# Minibinder against L-threonylcarbamoyladenylate synthase

The target was L-threonylcarbamoyladenylate synthase from Nanoarchaeota archaeon.

Target sequence: MTLEITLEVAMTAKKEILEKMKNGDVFIHPTDTVYGIGCDATNPSSVQRIKDIKKSRHPLSVIAPSMQWIRKNLIVNHDEFLNKFPGPYTLIMKKNDPEAMPWISKNDKIGVRMPDHLITDLIKEFGKPFITTSLNISGKPVIKNLKDLTKNMVDCVDVIINAGILKGRPSTVYDLSGPKIVKIR
Starting binder: QRIRVTIMATTKIQPKAAADVIRIFNENPSKEDIIKGVEKLKKEYKDNKSVRKMLEKAIKQLKS

This is the structural model for those sequences.
């Protein structure tokens, strides 16, 4: 069964939503940019479900639960760029352990977000990294209005957090993994 | 195919009612047990028209 709730309900029922996250549920969730598809990043089976929905080899990003998590798990070459969080940015950084989280990224890099949005507060309470990727099938436009979800897309997820129409642009992406800062988009 | 159940919060929906529905979904593995839980919850909120309407819609969606 797929449960659709509003953002207001999700923030009111945090305990129950956090329990669904811990159980490995797959979410459609809002951000400060576009809707995302997400799950507990430490749950390989749930991450695989997201990969199957996307039908793509595009790299997945995570919402970090804290700056402490970022500094513990990632190599921070350009510390000043962390001041962009919270915000509409994706920062690509090297993993401290290149063999960590192979179900998210097979290389030594991972994309990290902390959106300027209430979803970041939920993930802070969750205390673990949370997968986030744009709400689309690979090669198709992102979905801005959840009325445009197909029945098949609804059937592939467990929870839909509806925040209305999201008119934002995709996040700005910087690659911070090397000695030079590279703006990807 | 999955059943879509919609809980639309407004300023008129009690926070406890929304949490109770999500808890029923978390605690019950079957559609039949979820329906029983929401029917019981509907009795608890019998005097709240907005909550009753939301719960009736959820039951209708579950039975579709």
């Amino acid at each position: 069964m797929t449960l659709e709730i509003t953002l207001e309900v999700a923030m009111t029922a945090k305990k129950e939503i956090l329990e669904k996250m811990k159980n490995g549920d797959v979410f459609i969730h809002p951000t400060d940019t576009v809707y995302g598809i997400g799950c507990d990043a430490t749950n390989p089976s749930s991450v695989q479900r997201i990969k199957d929905i996307k039908k793509s080899r595009h790299p997945l990003s995570v919402i970090a639960p804290s700056m402490q998590w970022i500094r513990k798990n990632l190599i921070v070459n350009h510390d000043e760029f962390l001041n962009k969080f919270p915000g509409p940015y994706t920062l690509i950084m090297k993993k401290n352990d290149p063999e960590a989280m192979p179900w998210i990224s097979k290389n030594d890099k991972i994309g990290v977000r902390m959106p300027d949005h209430l979803i970041t507060d939920l993930i802070k309470e969750f205390g673990k990294p949370f997968i986030t990727t744009s709400l689309n099938i690979s090669g198709k436009p992102v979905i801005k209005n959840l009325k445009d979800l197909t029945k098949n897309m609804v059937d592939c997820v467990d929870v839909i957090i509806n925040a209305g129409i999201l008119k934002g642009r995709p996040s700005t992406v910087y690659d911070l993994s090397g000695p030079k800062i590279v703006k990807i988009r | 195919q999955r059943i879509r159940v919609t809980i639309m919060a407004t300023t008129k929906i009690q926070p406890k009612a929304a949490a109770d529905v999500i808890r029923i979904f978390n605690e019950n593995p079957s559609k039949e047990d979820i329906i029983k839980g929401v029917e019981k919850l509907k009795k608890e909120y019998k005097d709240n028209k907005s909550v009753r309407k939301m719960l009736e819609k959820a039951i209708k969606q579950l039975k579709s």

Every structure and every binding effect described here was computed, not measured.

## 1. Gln1 to Arg and Arg2 to Asn

This mutant changed two neighbors in the binder's opening loop, Gln1 to Arg and Arg2 to Asn. Predicted binding was about level with the starting design, which stayed the current lead. Gln1 had hydrogen-bonded to target Lys151, and Arg1 found no steady partner, plausibly because two positive charges repel. Arg2 had formed a salt bridge with target Asp158; Asn2 gave that up but still lay against target Met1 and Asp155, with a new hydrogen bond to target Thr2.

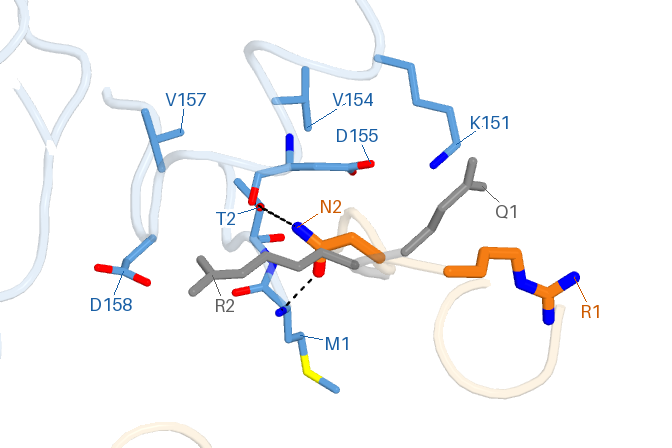
Arg2 to Asn and Gln1 to Arg, with old side chains gray, new ones orange and target residues, including Met1, Lys151 and Asp158, blue. The close-ups each come from a single predicted structure, whose polar contacts are dashed; the description keeps to bonds found in a majority of the models.

## 2. Ile7 to Val and Ala9 to Tyr

The mutations were Ile7 to Val, in the binder's first strand, and Ala9 to Tyr, in the loop after it. Predicted binding hardly moved, and the current lead was kept. Ile7 had rested on target Leu3 and Ile5. The shorter Val7 lost both contacts but kept its backbone pairing with target Glu4, which may be why little changed. Tyr9 touched target Glu8 and Val9, just as Ala9 had.

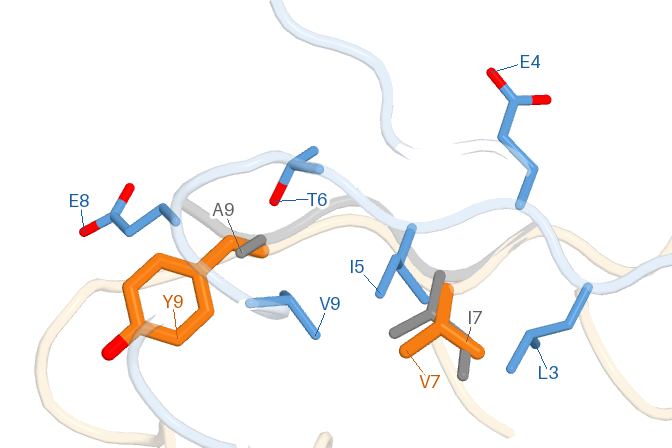
Ile7 to Val and Ala9 to Tyr, beside target Leu3, Ile5, Glu8 and Val9.

## 3. Gln1 to Asn and Phe25 to Tyr

Here Gln1 in the loop became Asn, and Phe25 in the binder's first helix became Tyr. The mutant had weaker predicted binding and was dropped. Asn1 only grazed target Lys151 and Asp155, where Gln1 had bonded to the lysine. Phe25 had covered target Met1 and Leu3, while Tyr25 kept only the leucine. Tyrosine's added hydroxyl may have suited this nonpolar patch poorly, though the two mutations were not tested apart.

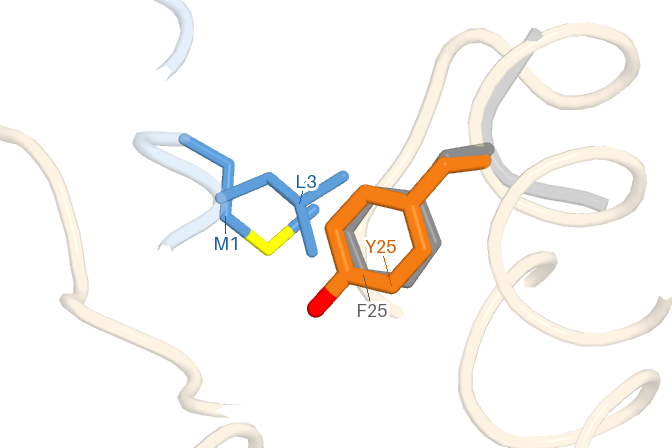
Phe25 to Tyr, beside target Met1 and Leu3.

## 4. Arg4 to Phe and Ala18 to Ser

Arg4 to Phe, in the first strand, was paired with Ala18 to Ser, in the first helix. The prediction showed no clear change in binding, so the current lead stood. Arg4 had made a salt bridge with target Glu4 and touched target Val154. Phe4 lost the charge pairing but lay against target Thr2, Glu4 and Val154, so broader contact may have offset the loss. Ser18 still met target Val9, as Ala18 had.

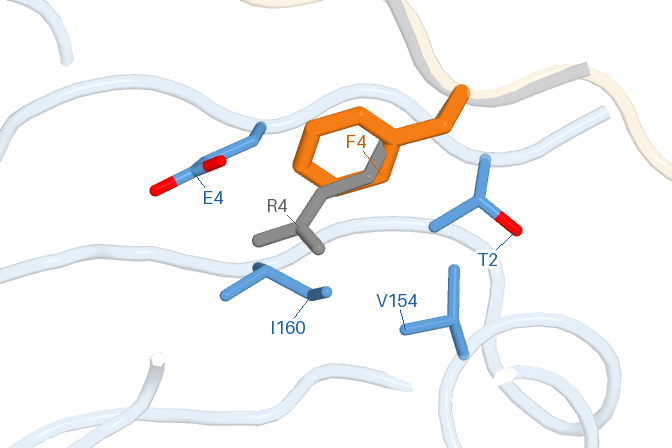
Arg4 to Phe, beside target Thr2, Glu4, Val154 and Ile160.

## 5. Gln1 to Ser and Thr6 to Ile

This time Gln1 became Ser and Thr6, in the first strand, became Ile. Predicted binding was essentially unchanged, and the current lead remained in place. Ser1 was too short to hold the contact with target Lys151 and made only marginal ones. Thr6 had hydrogen-bonded to target Glu4; Ile6 could not, yet still sat against it. Neither lost bond appeared to matter much in the model.

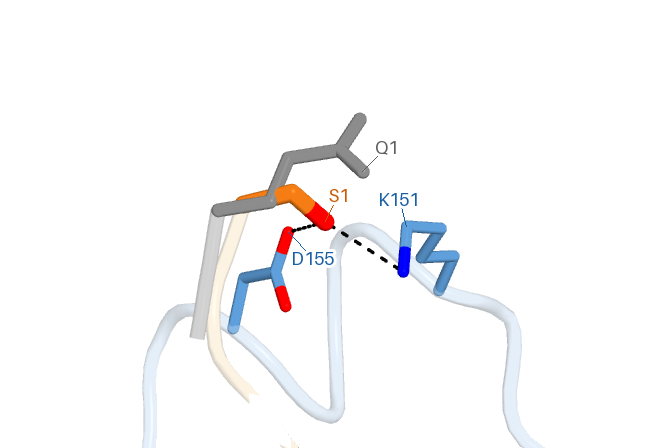
Gln1 to Ser, beside target Lys151 and Asp155.

## 6. Ile7 to Arg and Ile34 to Val

The pair was Ile7 to Arg, in the first strand, and Ile34 to Val, in the second helix. It was predicted to bind more weakly, and the current lead was retained. Arg7 formed a salt bridge with target Glu4 but lost the backbone pairing with that residue and the contacts with target Leu3 and Ile5. A charged side chain probably fitted poorly beside those nonpolar residues. Val34 still touched target Met1. Nearby, the binder's Arg2 also lost its salt bridge with target Asp158.

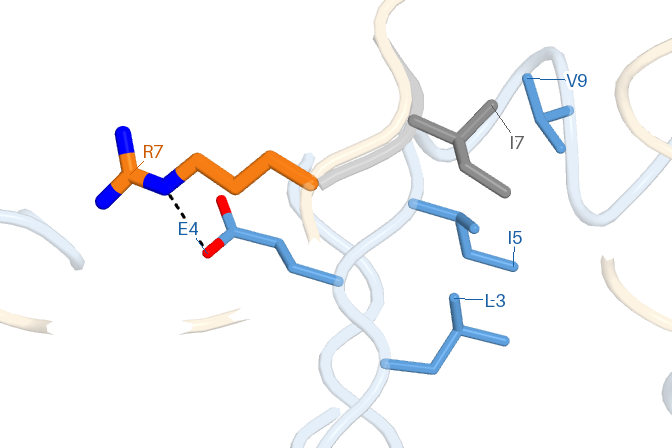
Ile7 to Arg, beside target Leu3, Glu4, Ile5 and Val9.

## 7. Arg4 to His and Phe25 to Leu

Arg4 to His and Phe25 to Leu were combined, one on the first strand and one on the first helix. Predicted binding was stronger, and this mutant became the current lead. His4 replaced the salt bridge to target Glu4 with a hydrogen bond, while lying against both Glu4 and Val154 of the target. Leu25 held the same contacts with target Met1 and Leu3 as Phe25. Histidine's mix of polar and aromatic character may have suited its mixed surroundings, but the gain could not be assigned to either mutation.

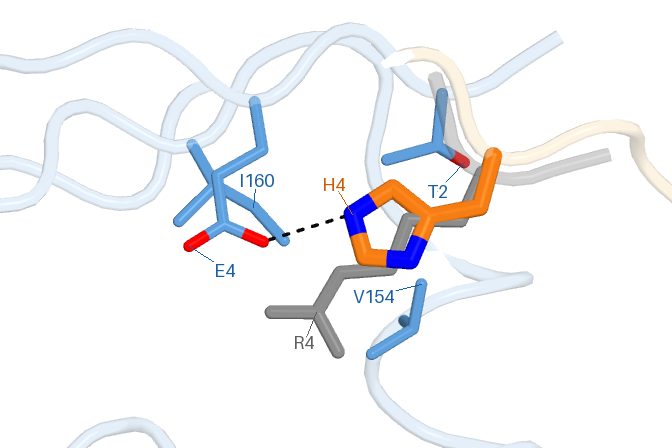
Arg4 to His, beside target Thr2, Glu4, Val154 and Ile160.

## 8. Arg23 to Glu and Leu62 to Gln

These mutations fell on two helices: Arg23 to Glu on the first and Leu62 to Gln on the third. Predicted binding was much weaker, and the current lead was unchanged. Arg23 had lain near target Glu16, so Glu23 put two negative charges close together, a likely source of repulsion. Leu62 had only skimmed target Met1, whereas Gln62 rested on target Lys151. Contacts shifted elsewhere too, including the loss of Ala18's touch on target Val9, and the two effects could not be separated.

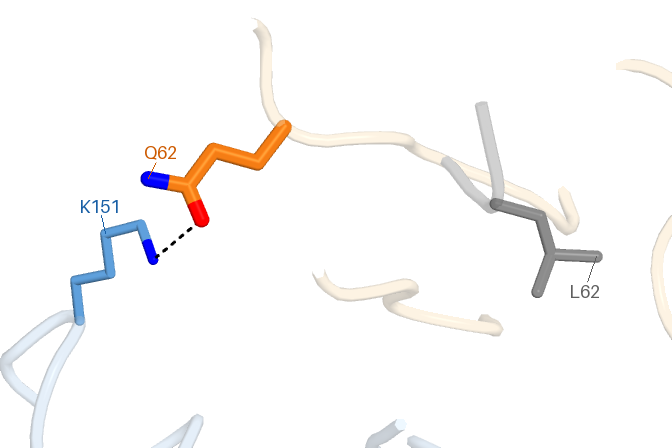
Leu62 to Gln, with the old binder laid onto the new pose, beside target Lys151.

## 9. Gln1 to Ser and Ala9 to Gly

Gln1 to Ser returned, now alongside Ala9 to Gly; both sites were in loops. The mutant was predicted to bind more strongly and took over as the current lead. On paper it lost contacts: Ser1 barely reached target Lys151, and Gly9 gave up a backbone hydrogen bond to target Thr6 along with most of its touch on Thr6 and Glu8. The binder's Met8 did gain contact with target Asn162. The contacts did not clearly explain the improvement.

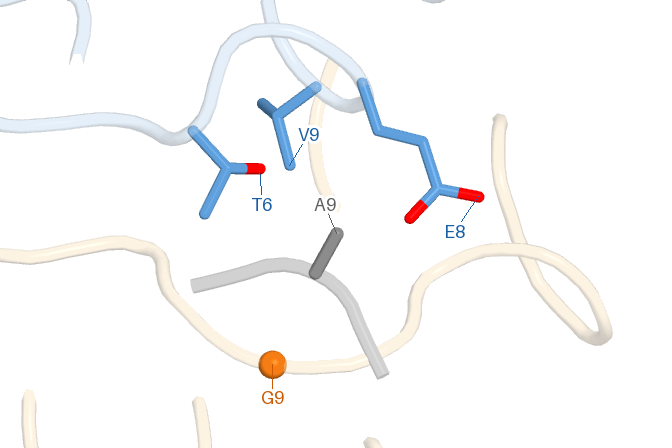
Ala9 to Gly, beside target Thr6, Glu8 and Val9.

## 10. Pro15 to Leu and Ile34 to Arg

Pro15 to Leu sat on the first helix and Ile34 to Arg on the second. Predicted binding was far stronger, and the pair was carried forward as the current lead. Pro15 had touched only target Thr12, while Leu15 reached target Glu8 and Val9 as well. The longer, flexible side chain probably covered more of the target's helix. Residue 34 grazed target Met1 before and after, so its contacts suggested a smaller part, though the mutations were never split.

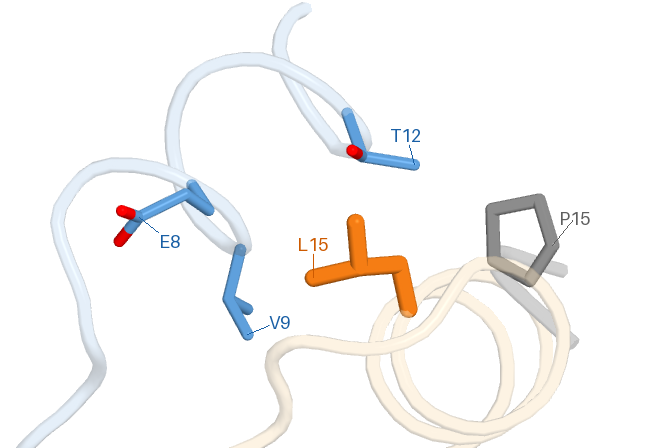
Pro15 to Leu, beside target Glu8, Val9 and Thr12.

## 11. Leu25 to Asp and Asn26 to Gln

Two adjacent residues of the first helix changed, Leu25 to Asp and Asn26 to Gln. Predicted binding fell sharply, and the current lead stayed. Asp25 gained a salt bridge with target Lys20 and still touched target Met1, but a charged group was probably a poor match for that nonpolar methionine. Gln26 kept its contact with target Lys20 and lost Asn26's hydrogen bond to the backbone of target Glu16. Either mutation could have contributed.

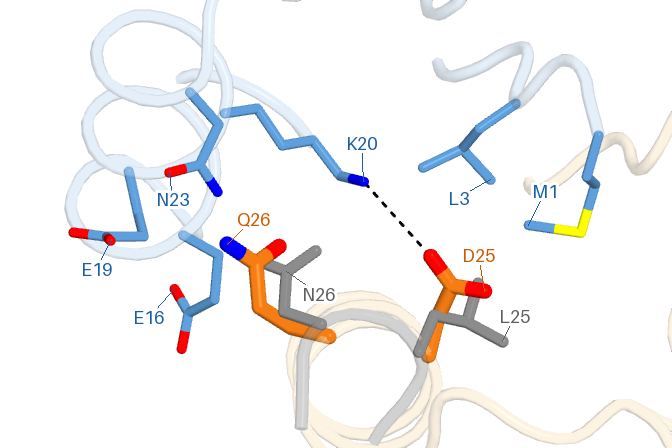
Asn26 to Gln and Leu25 to Asp, beside target Met1, Glu16 and Lys20.

## 12. Arg2 to Gln and Ile3 to Ala

In the opening loop, Arg2 became Gln and Ile3 became Ala. Predicted binding was roughly the same, and the current lead was not replaced. Gln2 lost the salt bridge with target Asp158 but stayed against target Met1 and Asp155. Ala3 was too small to keep Ile3's contact with target Met1, yet its backbone still paired with target Thr2. That surviving pairing may have limited the cost.

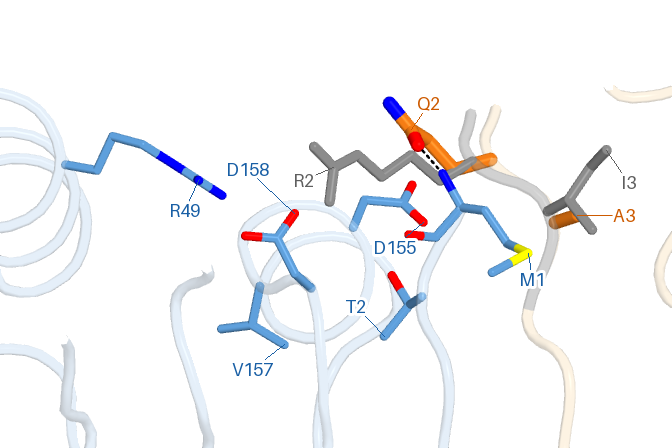
Arg2 to Gln and Ile3 to Ala, beside target Met1, Thr2, Asp155 and Asp158.

## 13. Arg2 to Tyr and Val5 to His

Arg2 to Tyr, in the loop, came with Val5 to His, in the first strand. This mutant's predicted binding was far weaker, leaving the current lead in place. Tyr2 left target Met1 and Asp155 for target Lys151 and Val154. His5 kept its backbone pairing with target Thr2 and Glu4 and touched target Met1 and Leu3. Losing Arg2's charge was an unlikely full explanation, since Asn2 and Gln2 had been tolerated. The contacts did not settle which mutation was to blame.

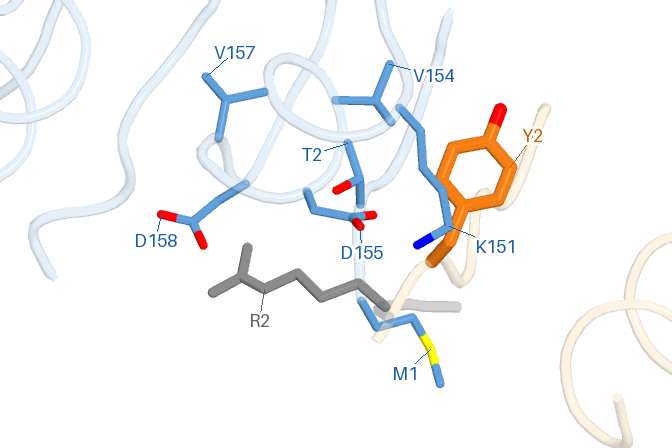
Arg2 to Tyr, beside target Met1, Lys151, Val154 and Asp155.

## 14. Glu27 to Lys and Lys46 to Arg

Glu27 to Lys, on the first helix, reversed a charge; Lys46 to Arg, in a distant loop, preserved one. Predicted binding was about equal to that of the current lead, which was kept. None of the four side chains had a steady contact with the target, which probably accounts for the small effect.

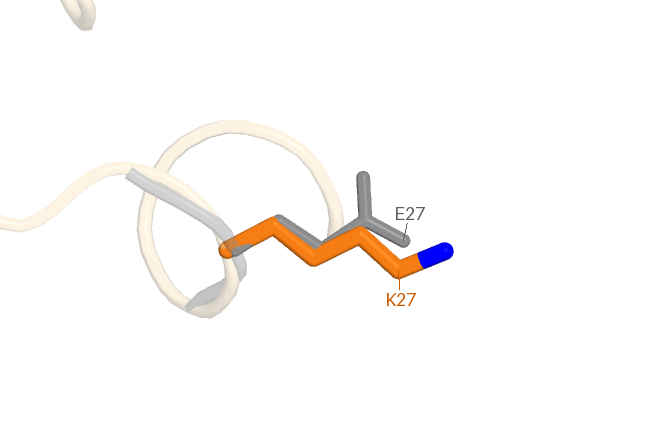
Glu27 to Lys, with no target residue close enough to be drawn.

## 15. Val5 to Ala and Leu15 to Phe

Val5 on the first strand became Ala, and Leu15 on the first helix became Phe. Predicted binding was weaker, so the current lead held. Ala5 preserved the backbone pairing with target Thr2 and Glu4 but was too small to keep Val5's contact with target Met1. Phe15 touched the same target residues as Leu15: Glu8, Val9 and Thr12. The lost methionine contact was a plausible cause, though Phe15's bulk could not be excluded.

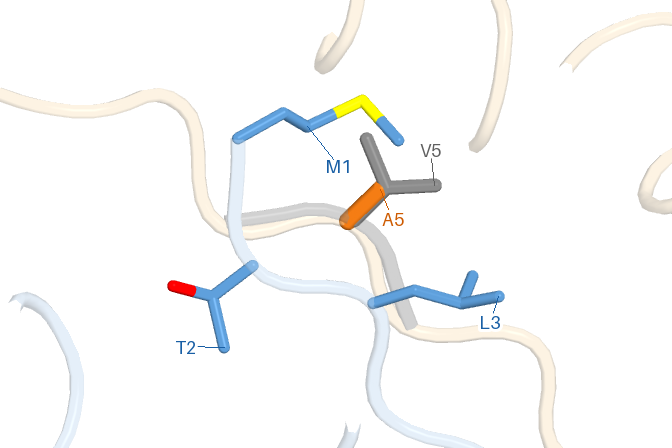
Val5 to Ala, beside target Met1, Thr2 and Leu3.

## 16. Leu15 to Asn and Asn26 to Glu

Both mutations lay on the first helix: Leu15 to Asn and Asn26 to Glu. No clear change in predicted binding followed, and the current lead was retained. Asn15 still met target Glu8, Val9 and Thr12. Glu26 lost the hydrogen bond to the backbone of target Glu16 but formed a salt bridge with target Lys20, an attraction that may have compensated.

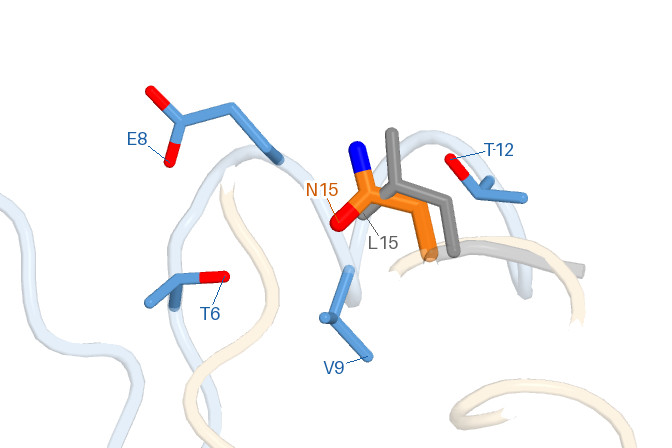
Leu15 to Asn, beside target Thr6, Glu8, Val9 and Thr12.

## The final lead

The best design was the mutant from section 10, with Ser1, His4, Gly9, Leu15, Leu25 and Arg34 in place of the starting residues. Its predicted binding was far stronger than the starting design's, and its modelled interface was confident.

Final binder: SRIHVTIMGTTKIQLKAAADVIRILNENPSKEDRIKGVEKLKKEYKDNKSVRKMLEKAIKQLKS

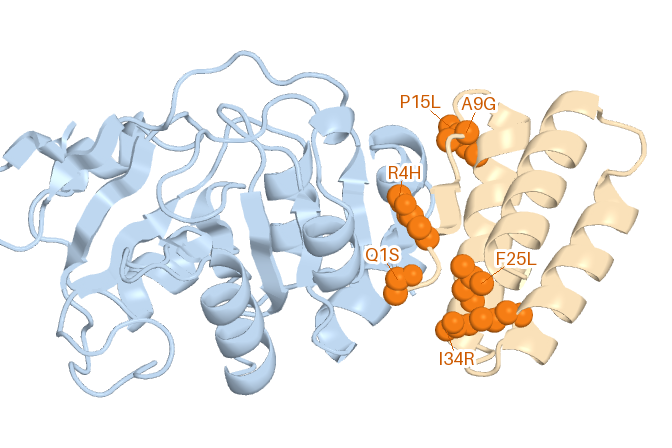
The whole final complex, with the target pale blue, the binder pale orange and the side chains that differ from the start shown as orange spheres.

## What this target wants from a binder

The predictions favored a binder strand whose backbone, at positions 3, 5 and 7, paired with target Thr2, Glu4 and Thr6. Position 5 looked best as Val, since both mutants that changed it weakened, each with a partner mutation. Position 7 accepted Val, but Arg there accompanied a loss. At position 4, beside target Glu4 and Val154, His was part of a gain and Phe was tolerated.

On the first helix, position 25 favored a nonpolar side chain against target Met1: Leu was part of a gain, while Tyr and Asp appeared in weaker mutants. Position 15 favored a side chain reaching target Glu8, Val9 and Thr12. Leu accompanied the largest gain, Asn held level, and Phe remained doubtful. Near target Lys20, position 26 took Asn or Glu; Gln appeared only in a much weaker pair.

Positions 1 and 2 were forgiving, except that Tyr2 came with a large loss. The predictions advised against an acidic residue at position 23, facing target Glu16, though that case also rested on a paired mutation.